The target is the tail fiber assembly protein of Enterobacteriaceae.

Target sequence: MDNKMLTLKNLTRYTPETYISGVIYLRDDEGNDWYESQKLFREDTWKIVYGDDGIICSCAKDVSMLYPVDMSVTEVEALPAGFDADLTWRFDGTSIVKIPQQSV

Starting nanobody (VHH), numbered sequentially along the chain: QVQLQESGGGLVQPGGSLRLSCAASGSISNILLKGWYRQTPGNQRELVATILSSGSTNYADSLKGRFTISRENAENTVYLQMNSLKPEDTAIYYCKYIEKISIFWRLPYWGQGTQVTVSS

Modelled complex:
């Protein structure tokens, strides 16, 4: 198993024992804090934010730019050609795949 | 603050039709995605259909041709027209919206669900 690809599942709001008023705090399903976990991501990977259905809602190389409220974050080494966080791509647990679209 | 409310569920005979509606209460703007999901006891929510702000749609393969998603932009409303209903379509149907808060912040909203029962 390749240990270098980090995933945080289902980041939801919580109130830590020590907090700054007005800051949104998140933790994943295992209780890992979002801000503390950011340092565990590699700098050279893309971080994708996706919901339970896998629809990718945002993406950045700098993980600190992301706000994954009620979503998951996974790092990947590369993006498919033509990728954009335009809700037409999903993460299937392994790969980023195109969502079939019918014309407008 | 924002709540999604589904309506239009109920009991229907096989072969029948239902039209589900979902409306947002509260202040919500710049909605990028509206969708419908369904869930049976003991199973994960599954995709039914989505519609993007561009008008592009996506349907679960098994439901294509029987269900149609549509929207009303002025009312922040999404609809699901369900035709040729089968007992297998019995489920709780949930609406979902994704709002753009900023370039990197998308906020999902889920409705409370509406029961659809297709009697044998």
């Amino acid at each position: 198993m390749d240990n270098k690809m980090l995933t945080l599942k289902n980041l939801t709001r919580y109130t830590p024992e020590t907090y700054i008023s007005g800051v949104i705090y998140l933790r994943d399903d295992e209780g890992n804090d979002w801000y503390e976990s950011q340092k565990l991501f590699r700098e050279d990977t893309w971080k994708i934010v996706y919901g339970d259905d896998g629809i990718i809602c945002s993406c950045a190389k700098d993980v600190s730019m992301l706000y994954p409220v009620d979503m998951s974050v996974t790092e990947v080494e590369a993006l498919p050609a033509g990728f954009d966080a335009d809700l037409t791509w999903r993460f299937d647990g392994t790969s980023i795949v195109k969502i079939p679209q019918q014309s407008v | 603050q924002v709540q999604l409310q589904e309506s239009g569920g109920g009991l229907v005979q096989p072969g029948g039709s239902l039209r589900l509606s979902c409306a947002a209460s509260g202040s919500i703007s710049n909605i990028l995605l509206k969708g419908w999901y369904r869930q049976t006891p003991g199973n994960q929510r599954e995709l039914v259909a989505t519609i993007l702000s561009s008008g592009s749609t996506n349907y679960a393969d098994s439901l294509k041709g029987r269900f149609t998603i549509s929207r009303e932009n002025a009312e922040n409303t999404v609809y699901l027209q369900m035709n040729s209903l089968k007992p297998e379509d019995t489920a709780i149907y949930y609406c979902k919206y994704i709002e753009k808060i900023s370039i990197f912040w998308r906020l999902p909203y889920w409705g409370q669900g509406t029961q659809v029962t297709v009697s044998s």

All structures and effects on binding described here are computed by a model, not measured.

The first variant changes Ser56 to Tyr in the binder's CDR2, where the serine rests against target Gln101. The result is a large predicted loss, and the nanobody can no longer be placed reliably on the target. This position may have little room for a side chain larger than serine.

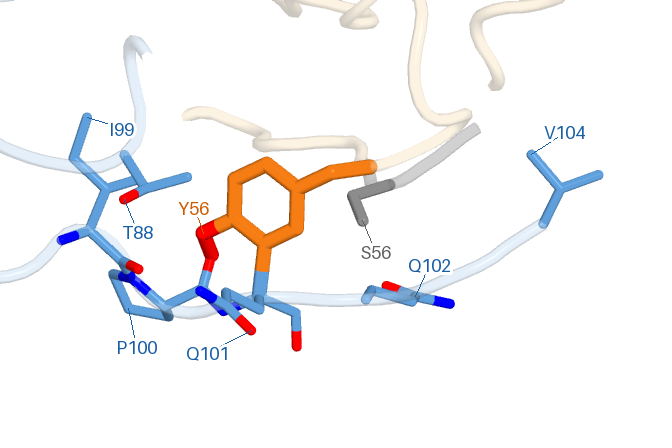
Ser56 to Tyr near target Ile99, Pro100, Gln101 and Gln102, with the old side chain gray, the new one orange and target residues blue. These views use one predicted model apiece and draw its polar contacts as dashes; some don't hold up in repeat predictions, and the text doesn't count them.

Again from the starting design, Leu32 to Glu in CDR1 is paired with Ile98 to Ala in CDR3. Leu32 packs against target Leu87, while Ile98 only grazes target Cys57. The variant scores far below the start and has no dependable binding pose. A carboxylate beside a leucine is plausibly unfavorable, but the two effects cannot be separated.

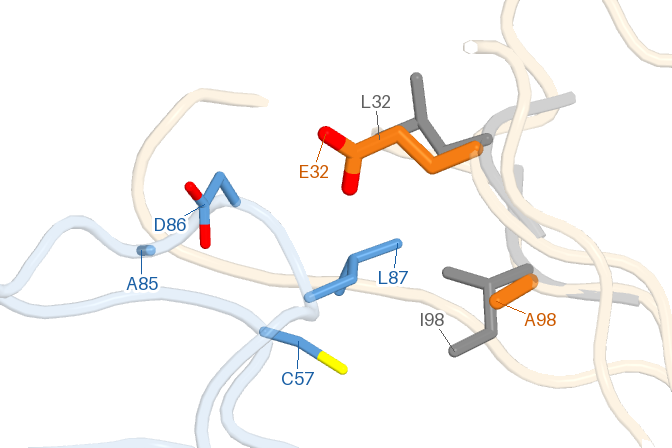
Leu32 to Glu and Ile98 to Ala, overlaid on the earlier design's pose, with target Cys57, Asp86 and Leu87.

In CDR2, Asn58 to His replaces a residue that contacts target Ile99. This substitution is predicted to improve binding, and the variant becomes the running best. His58 retains the Ile99 contact, lies against target Pro100 and hydrogen-bonds to that proline's backbone. The imidazole probably suits the site because it combines a flat packing surface with a hydrogen-bond donor.

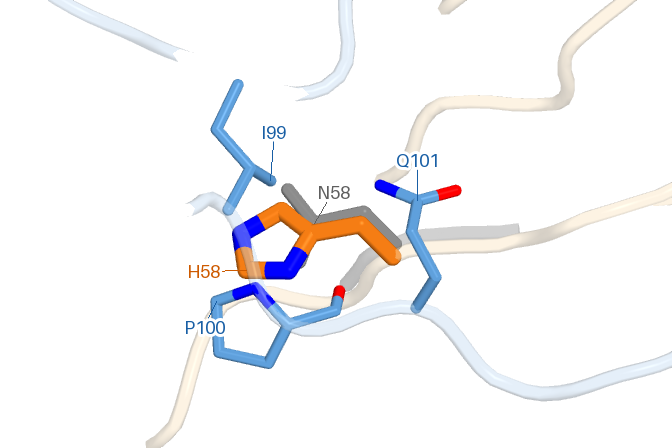
Asn58 to His, with target Ile99, Pro100 and Gln101.

With His58 in place, CDR3 receives Phe104 to Tyr and Trp105 to Ala. The phenylalanine touches target Met65 and Leu66, and the tryptophan touches target Tyr67 and Val69. The variant ranks higher, and both substitutions are carried forward. Tyr104 packs against target Ala60 and Met65 and makes a backbone hydrogen bond to target Ser58, while Ala105 still reaches Tyr67. Binder Leu107 now meets Val69, and binder Thr57 gains a hydrogen bond to the backbone of target Gln102. Removing the bulky indole may let the loop settle more closely, although neither substitution can be credited alone.

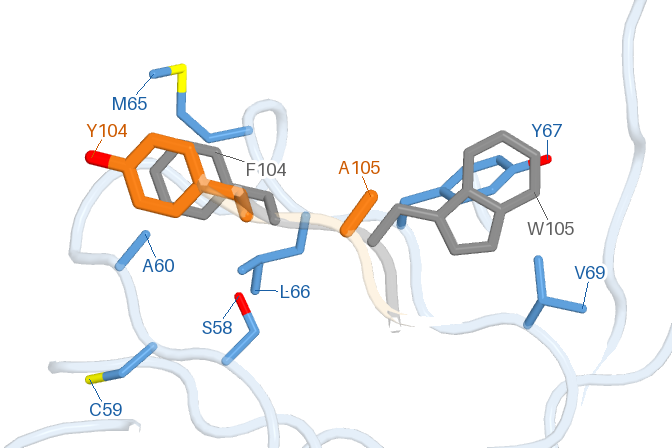
Phe104 to Tyr and Trp105 to Ala, with target Ser58, Ala60, Met65, Leu66, Tyr67 and Val69.

The next variant combines Leu33 to Pro in CDR1 with Ser56 to Glu, at residues that contact target Leu87 and Gln101, respectively. It is expected to be a much weaker binder than the running best, and no reliable complex emerges. Proline could distort CDR1, glutamate could crowd position 56, or both.

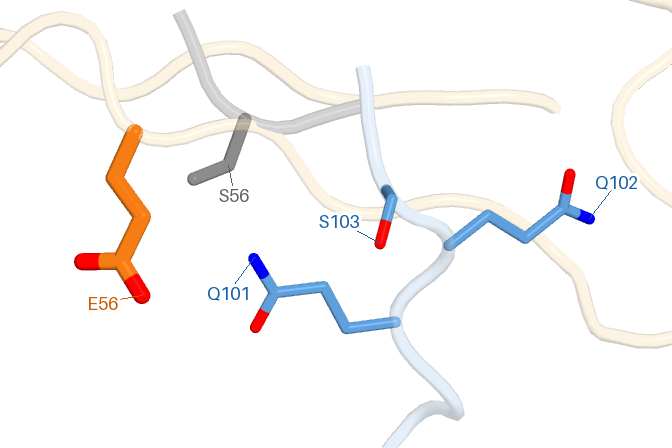
Ser56 to Glu, with target Gln101, Gln102 and Ser103.

Ile98 to Tyr and Pro108 to Tyr are made together in CDR3. Ile98 has only a glancing contact with target Cys57, and Pro108 sits against target Met71. The pair gives a predicted gain, making this the running best. Tyr98 hydrogen-bonds to target Asp53 and packs among target Asp53, Ile55, Cys57, Met71 and Leu87. Tyr108 lies against target Gly51, Asp52, Asp70 and Met71, with hydrogen bonds to Asp52 and the Asp70 backbone.

Elsewhere, binder Lys96 gains a salt bridge to Asp52, binder Ser56 trades its packing for hydrogen bonds to target Gln101 and the Gln102 backbone, and binder Leu52 loosens its contact with Leu87. Tyrosine seems well matched to this mixed surface, since its ring can cover nonpolar groups while its hydroxyl reaches an aspartate.

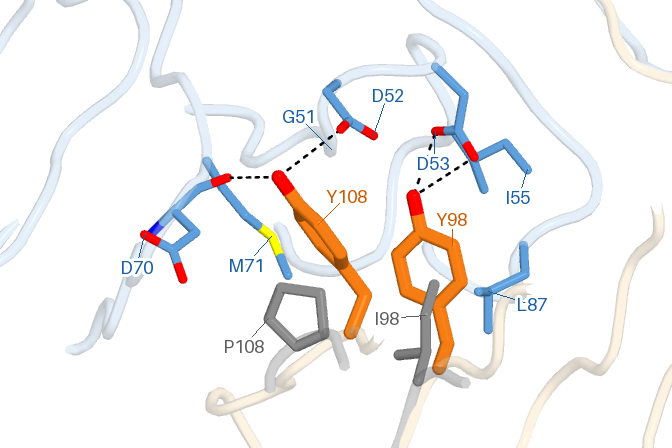
Ile98 to Tyr and Pro108 to Tyr, with target Asp52, Asp53, Ile55, Asp70, Met71 and Leu87.

On this background, Leu52 to Phe in CDR2 accompanies Tyr104 to Gly. Leu52 brushes target Asp86, Leu87, Thr88 and Gln101, while Tyr104 engages target Ser58, Ala60 and Met65. The variant ranks far lower, and its placement on the target is uncertain. Glycine removes side-chain packing and may make CDR3 too flexible, though the bulkier residue at 52 could also be responsible.

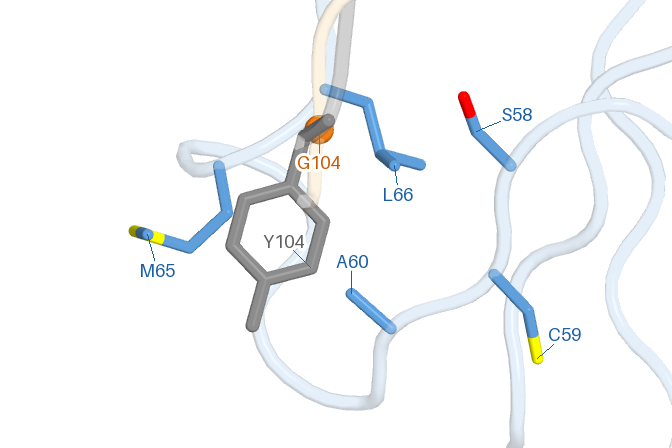
Tyr104 to Gly, with target Ser58, Ala60, Met65 and Leu66.

Another variant carries Thr57 to Met and Tyr104 to Ile. Thr57 in CDR2 shares a backbone-to-backbone hydrogen bond with target Gln102, and Tyr104 contacts target Ser58, Ala60 and Met65. Predicted binding is essentially unchanged, and the running best is retained. Met57 preserves the backbone bond, which needs no particular side chain. Ile104 packs against target Met65 and Leu66 without the Ser58 bond, and binder Ser56 loses its bond to Gln102. Nonpolar contact with Met65 may therefore matter more at 104 than tyrosine itself.

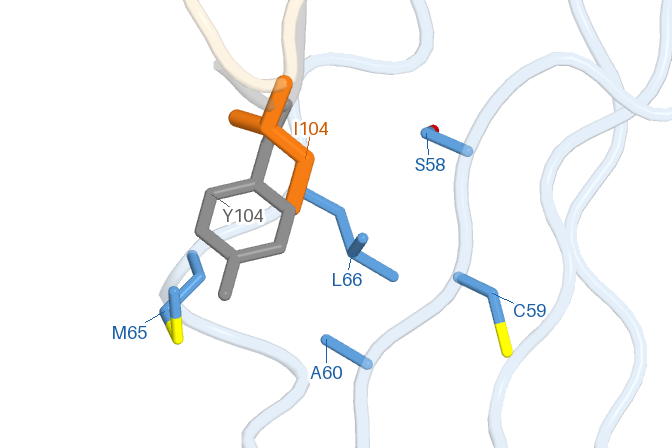
Tyr104 to Ile, with target Ser58, Ala60, Met65 and Leu66.

The single substitution Tyr108 to Arg replaces the ring that spans target Gly51, Asp52, Asp70 and Met71. It is predicted to impair binding severely. Arg108 forms a salt bridge with Asp70, but the tyrosine's packing and hydrogen bonds are gone. Even on this acidic patch, a complementary charge appears to be a poor exchange for a ring that fits.

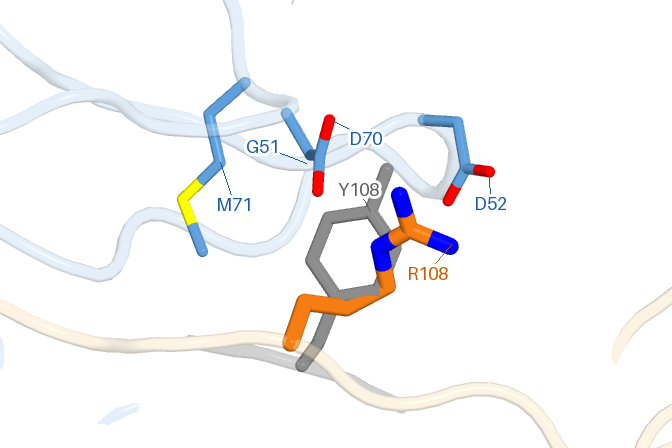
Tyr108 to Arg, with target Gly51, Asp52, Asp70 and Met71.

Leu52 to Thr is next combined with Tyr98 to Leu. Leu52 touches the target only lightly, whereas Tyr98 bonds to target Asp53 and packs into the patch around Ile55 and Met71. A large predicted loss follows. Thr52 makes no consistent contact, and Leu98 reaches only target Leu87. Binder Ile101 picks up target Tyr67, but binder Leu32 leaves Leu87 and binder Ser56 loses its hydrogen bonds. The missing reach and hydroxyl of Tyr98 are a likely cause, though a contribution from Thr52 cannot be excluded.

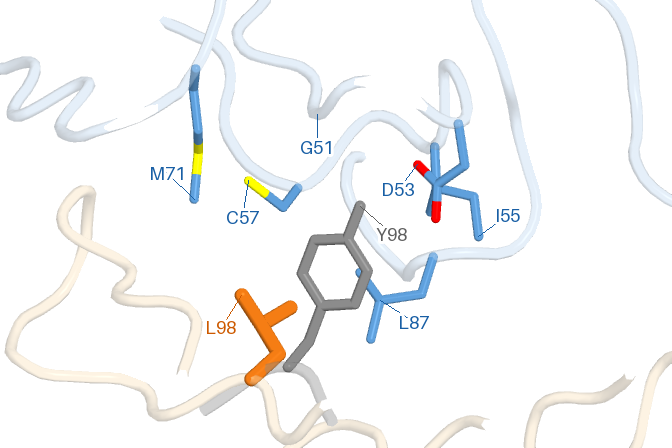
Tyr98 to Leu, with target Asp53, Ile55, Cys57, Met71 and Leu87.

Within CDR2, Leu52 to Arg is paired with Ser56 to Asn. Leu52 skims the target loop from Asp86 to Thr88, and Ser56 hydrogen-bonds to target Gln101 and the Gln102 backbone. This variant scores far below the running best. Arg52 packs against Asp86 and Thr88 and bonds to the Asp86 backbone, while Asn56 merely rests on Gln102. The new contacts may fail to make up for the serine's hydrogen bonds, or arginine may itself be costly to bury.

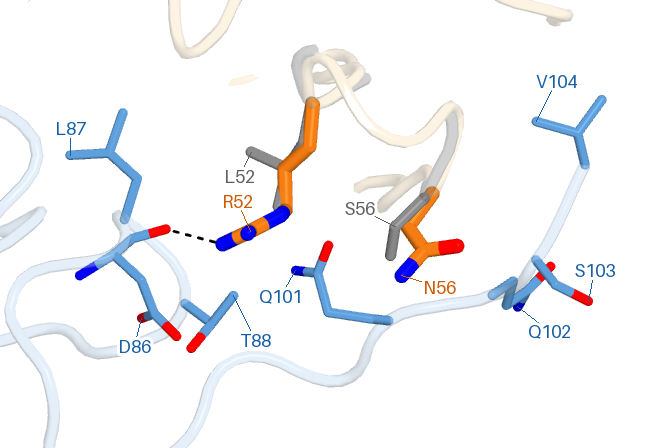
Leu52 to Arg and Ser56 to Asn, with target Asp86, Leu87, Thr88, Gln101 and Gln102.

Tyr59 to Gln and Tyr108 to Glu alter, respectively, a CDR2 contact with target Gln102 and the CDR3 contact around target Asp52 and Asp70. The resulting nanobody is expected to be a far weaker binder. Gln59 hardly reaches Gln102, and Glu108 only grazes target Met71. Binder Lys96 also loses its salt bridge to Asp52, and binder Tyr98 its hydrogen bond to target Asp53. Repulsion between glutamate and the aspartates may compound the loss of the rings.

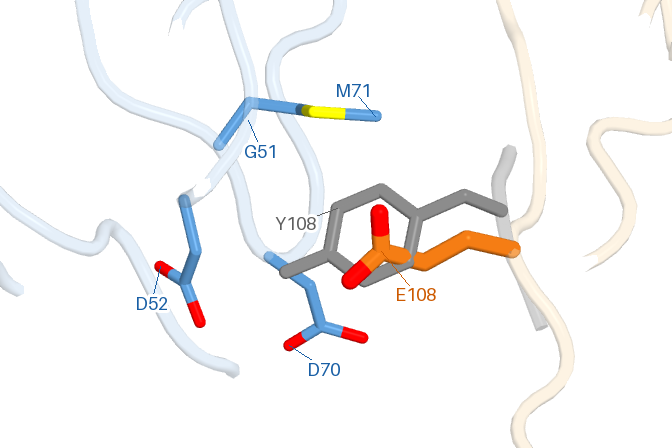
Tyr108 to Glu, with target Gly51, Asp52, Asp70 and Met71.

Ser56 to His is then made with Tyr108 to Thr. The serine bonds to target Gln101 and Gln102, and the tyrosine to target Asp52 and Asp70. The combination ranks much lower and yields no trustworthy pose. Histidine may be too large for its site and threonine too short for the other, but their contributions are unresolved.

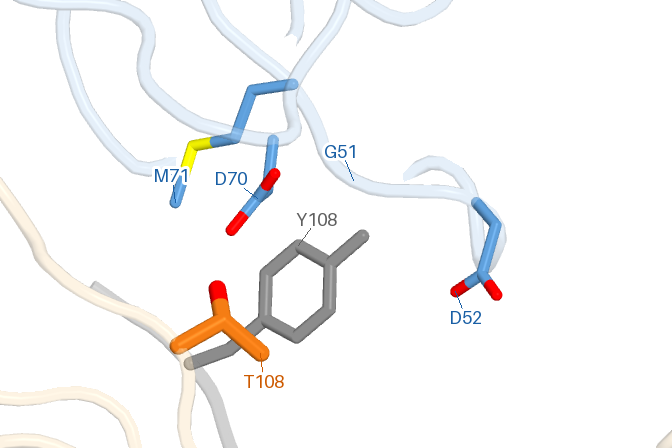
Tyr108 to Thr, with target Gly51, Asp52, Asp70 and Met71.

Ala105 to Arg changes only the CDR3 residue lying against target Tyr67. The predicted loss is large. Arg105 still contacts Tyr67, while binder Tyr98 loses its packing against target Met71. These modest changes do not explain the size of the effect, although a preference for a small residue at 105 would also fit the earlier result with alanine.

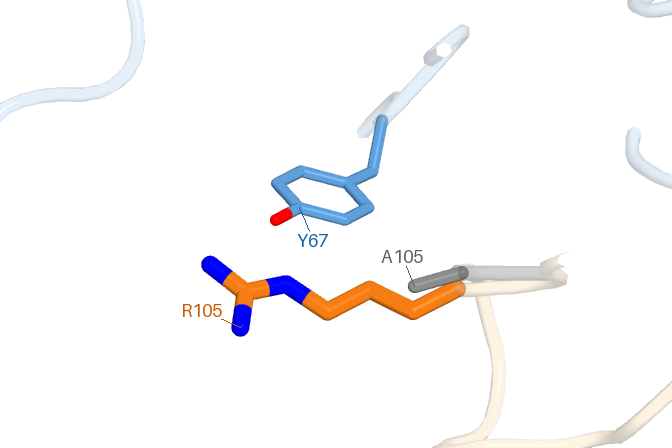
Ala105 to Arg, with target Tyr67.

His58 to Glu is paired with Leu107 to Met. His58 contacts target Ile99 and Pro100, and Leu107 in CDR3 sits on target Val69. Together they are predicted to impair binding greatly. Met107 keeps the Val69 contact. Glu58 stays on Ile99 and gains a salt bridge to target Arg90 but loses Pro100, and the hydrogen bonds of binder Ser56 disappear. The contacts point tentatively to position 58, where a carboxylate cannot donate a hydrogen bond to the proline's carbonyl.

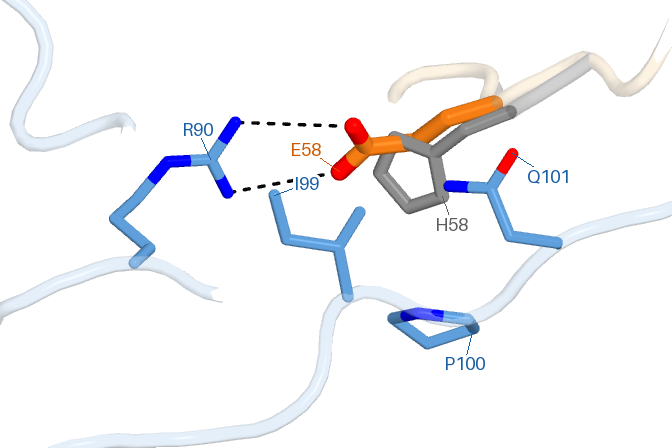
His58 to Glu, with target Arg90, Ile99, Pro100 and Gln101.

Tyr98 to Pro and Tyr108 to Ala replace the CDR3 rings that bond to target Asp53 and Asp52 and share target Met71. The variant scores far below the running best, with no well-defined binding pose. Neither replacement offers an aromatic surface or a hydroxyl, which probably accounts for the result, and proline may also disturb the backbone.

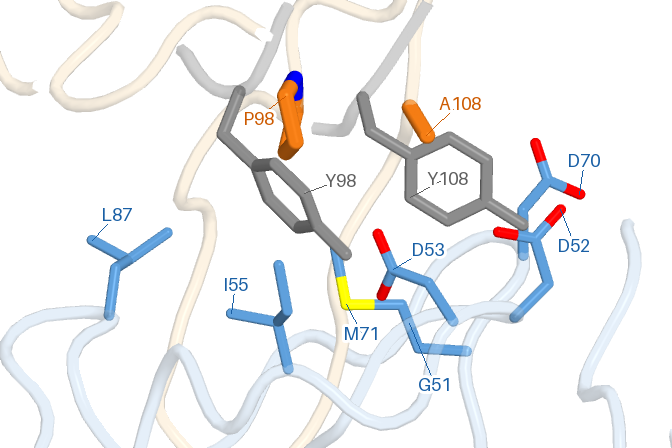
Tyr98 to Pro and Tyr108 to Ala, overlaid on the earlier design's pose, with target Asp52, Asp53, Ile55, Asp70, Met71 and Leu87.

The best design overall carries Asn58 to His, Ile98 to Tyr, Phe104 to Tyr, Trp105 to Ala and Pro108 to Tyr. Its interface is modelled with confidence, and it is expected to be a much stronger binder than the starting nanobody.

Final sequence: QVQLQESGGGLVQPGGSLRLSCAASGSISNILLKGWYRQTPGNQRELVATILSSGSTHYADSLKGRFTISRENAENTVYLQMNSLKPEDTAIYYCKYYEKISIYARLYYWGQGTQVTVSS

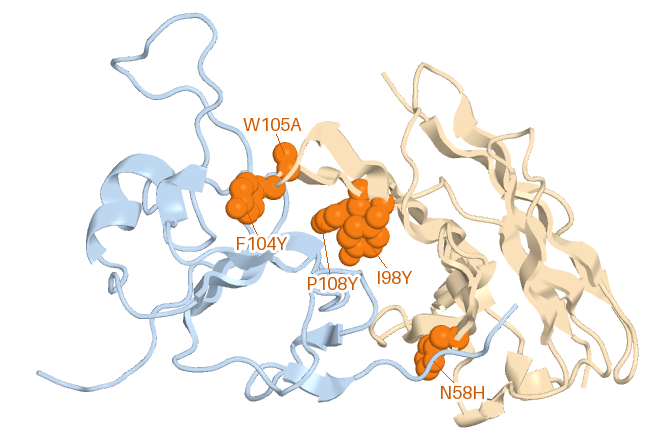
The final complex, with the target pale blue, the binder pale orange and side chains that differ from the start as orange spheres.

Against this target, the predictions favor tyrosines at binder positions 98 and 108, packing around target Met71 and hydrogen-bonding to target Asp53 and Asp52. Binder Lys96 pairs with both aspartates, supported by hydrogen bonds from framework Tyr37 and Trp110. The rest of CDR3 appears to need a sizeable side chain with nonpolar surface at 104 against target Met65, and a small one at 105 beside target Tyr67. In CDR2, the predictions favor a small hydrogen-bonding serine at 56 and histidine at 58 along target Ile99 to Gln102, while position 57 acts through its backbone and seems more tolerant. The binder's leucines at 32 and 33 are best left against target Leu87, although they are varied only alongside other substitutions.

The changes to avoid are added bulk at 56, glycine at 104, arginine at 105, and removal of the rings at 98 and 108. Charged replacements at 58 and 108 also appear only in variants with large predicted losses, even when they form a new salt bridge.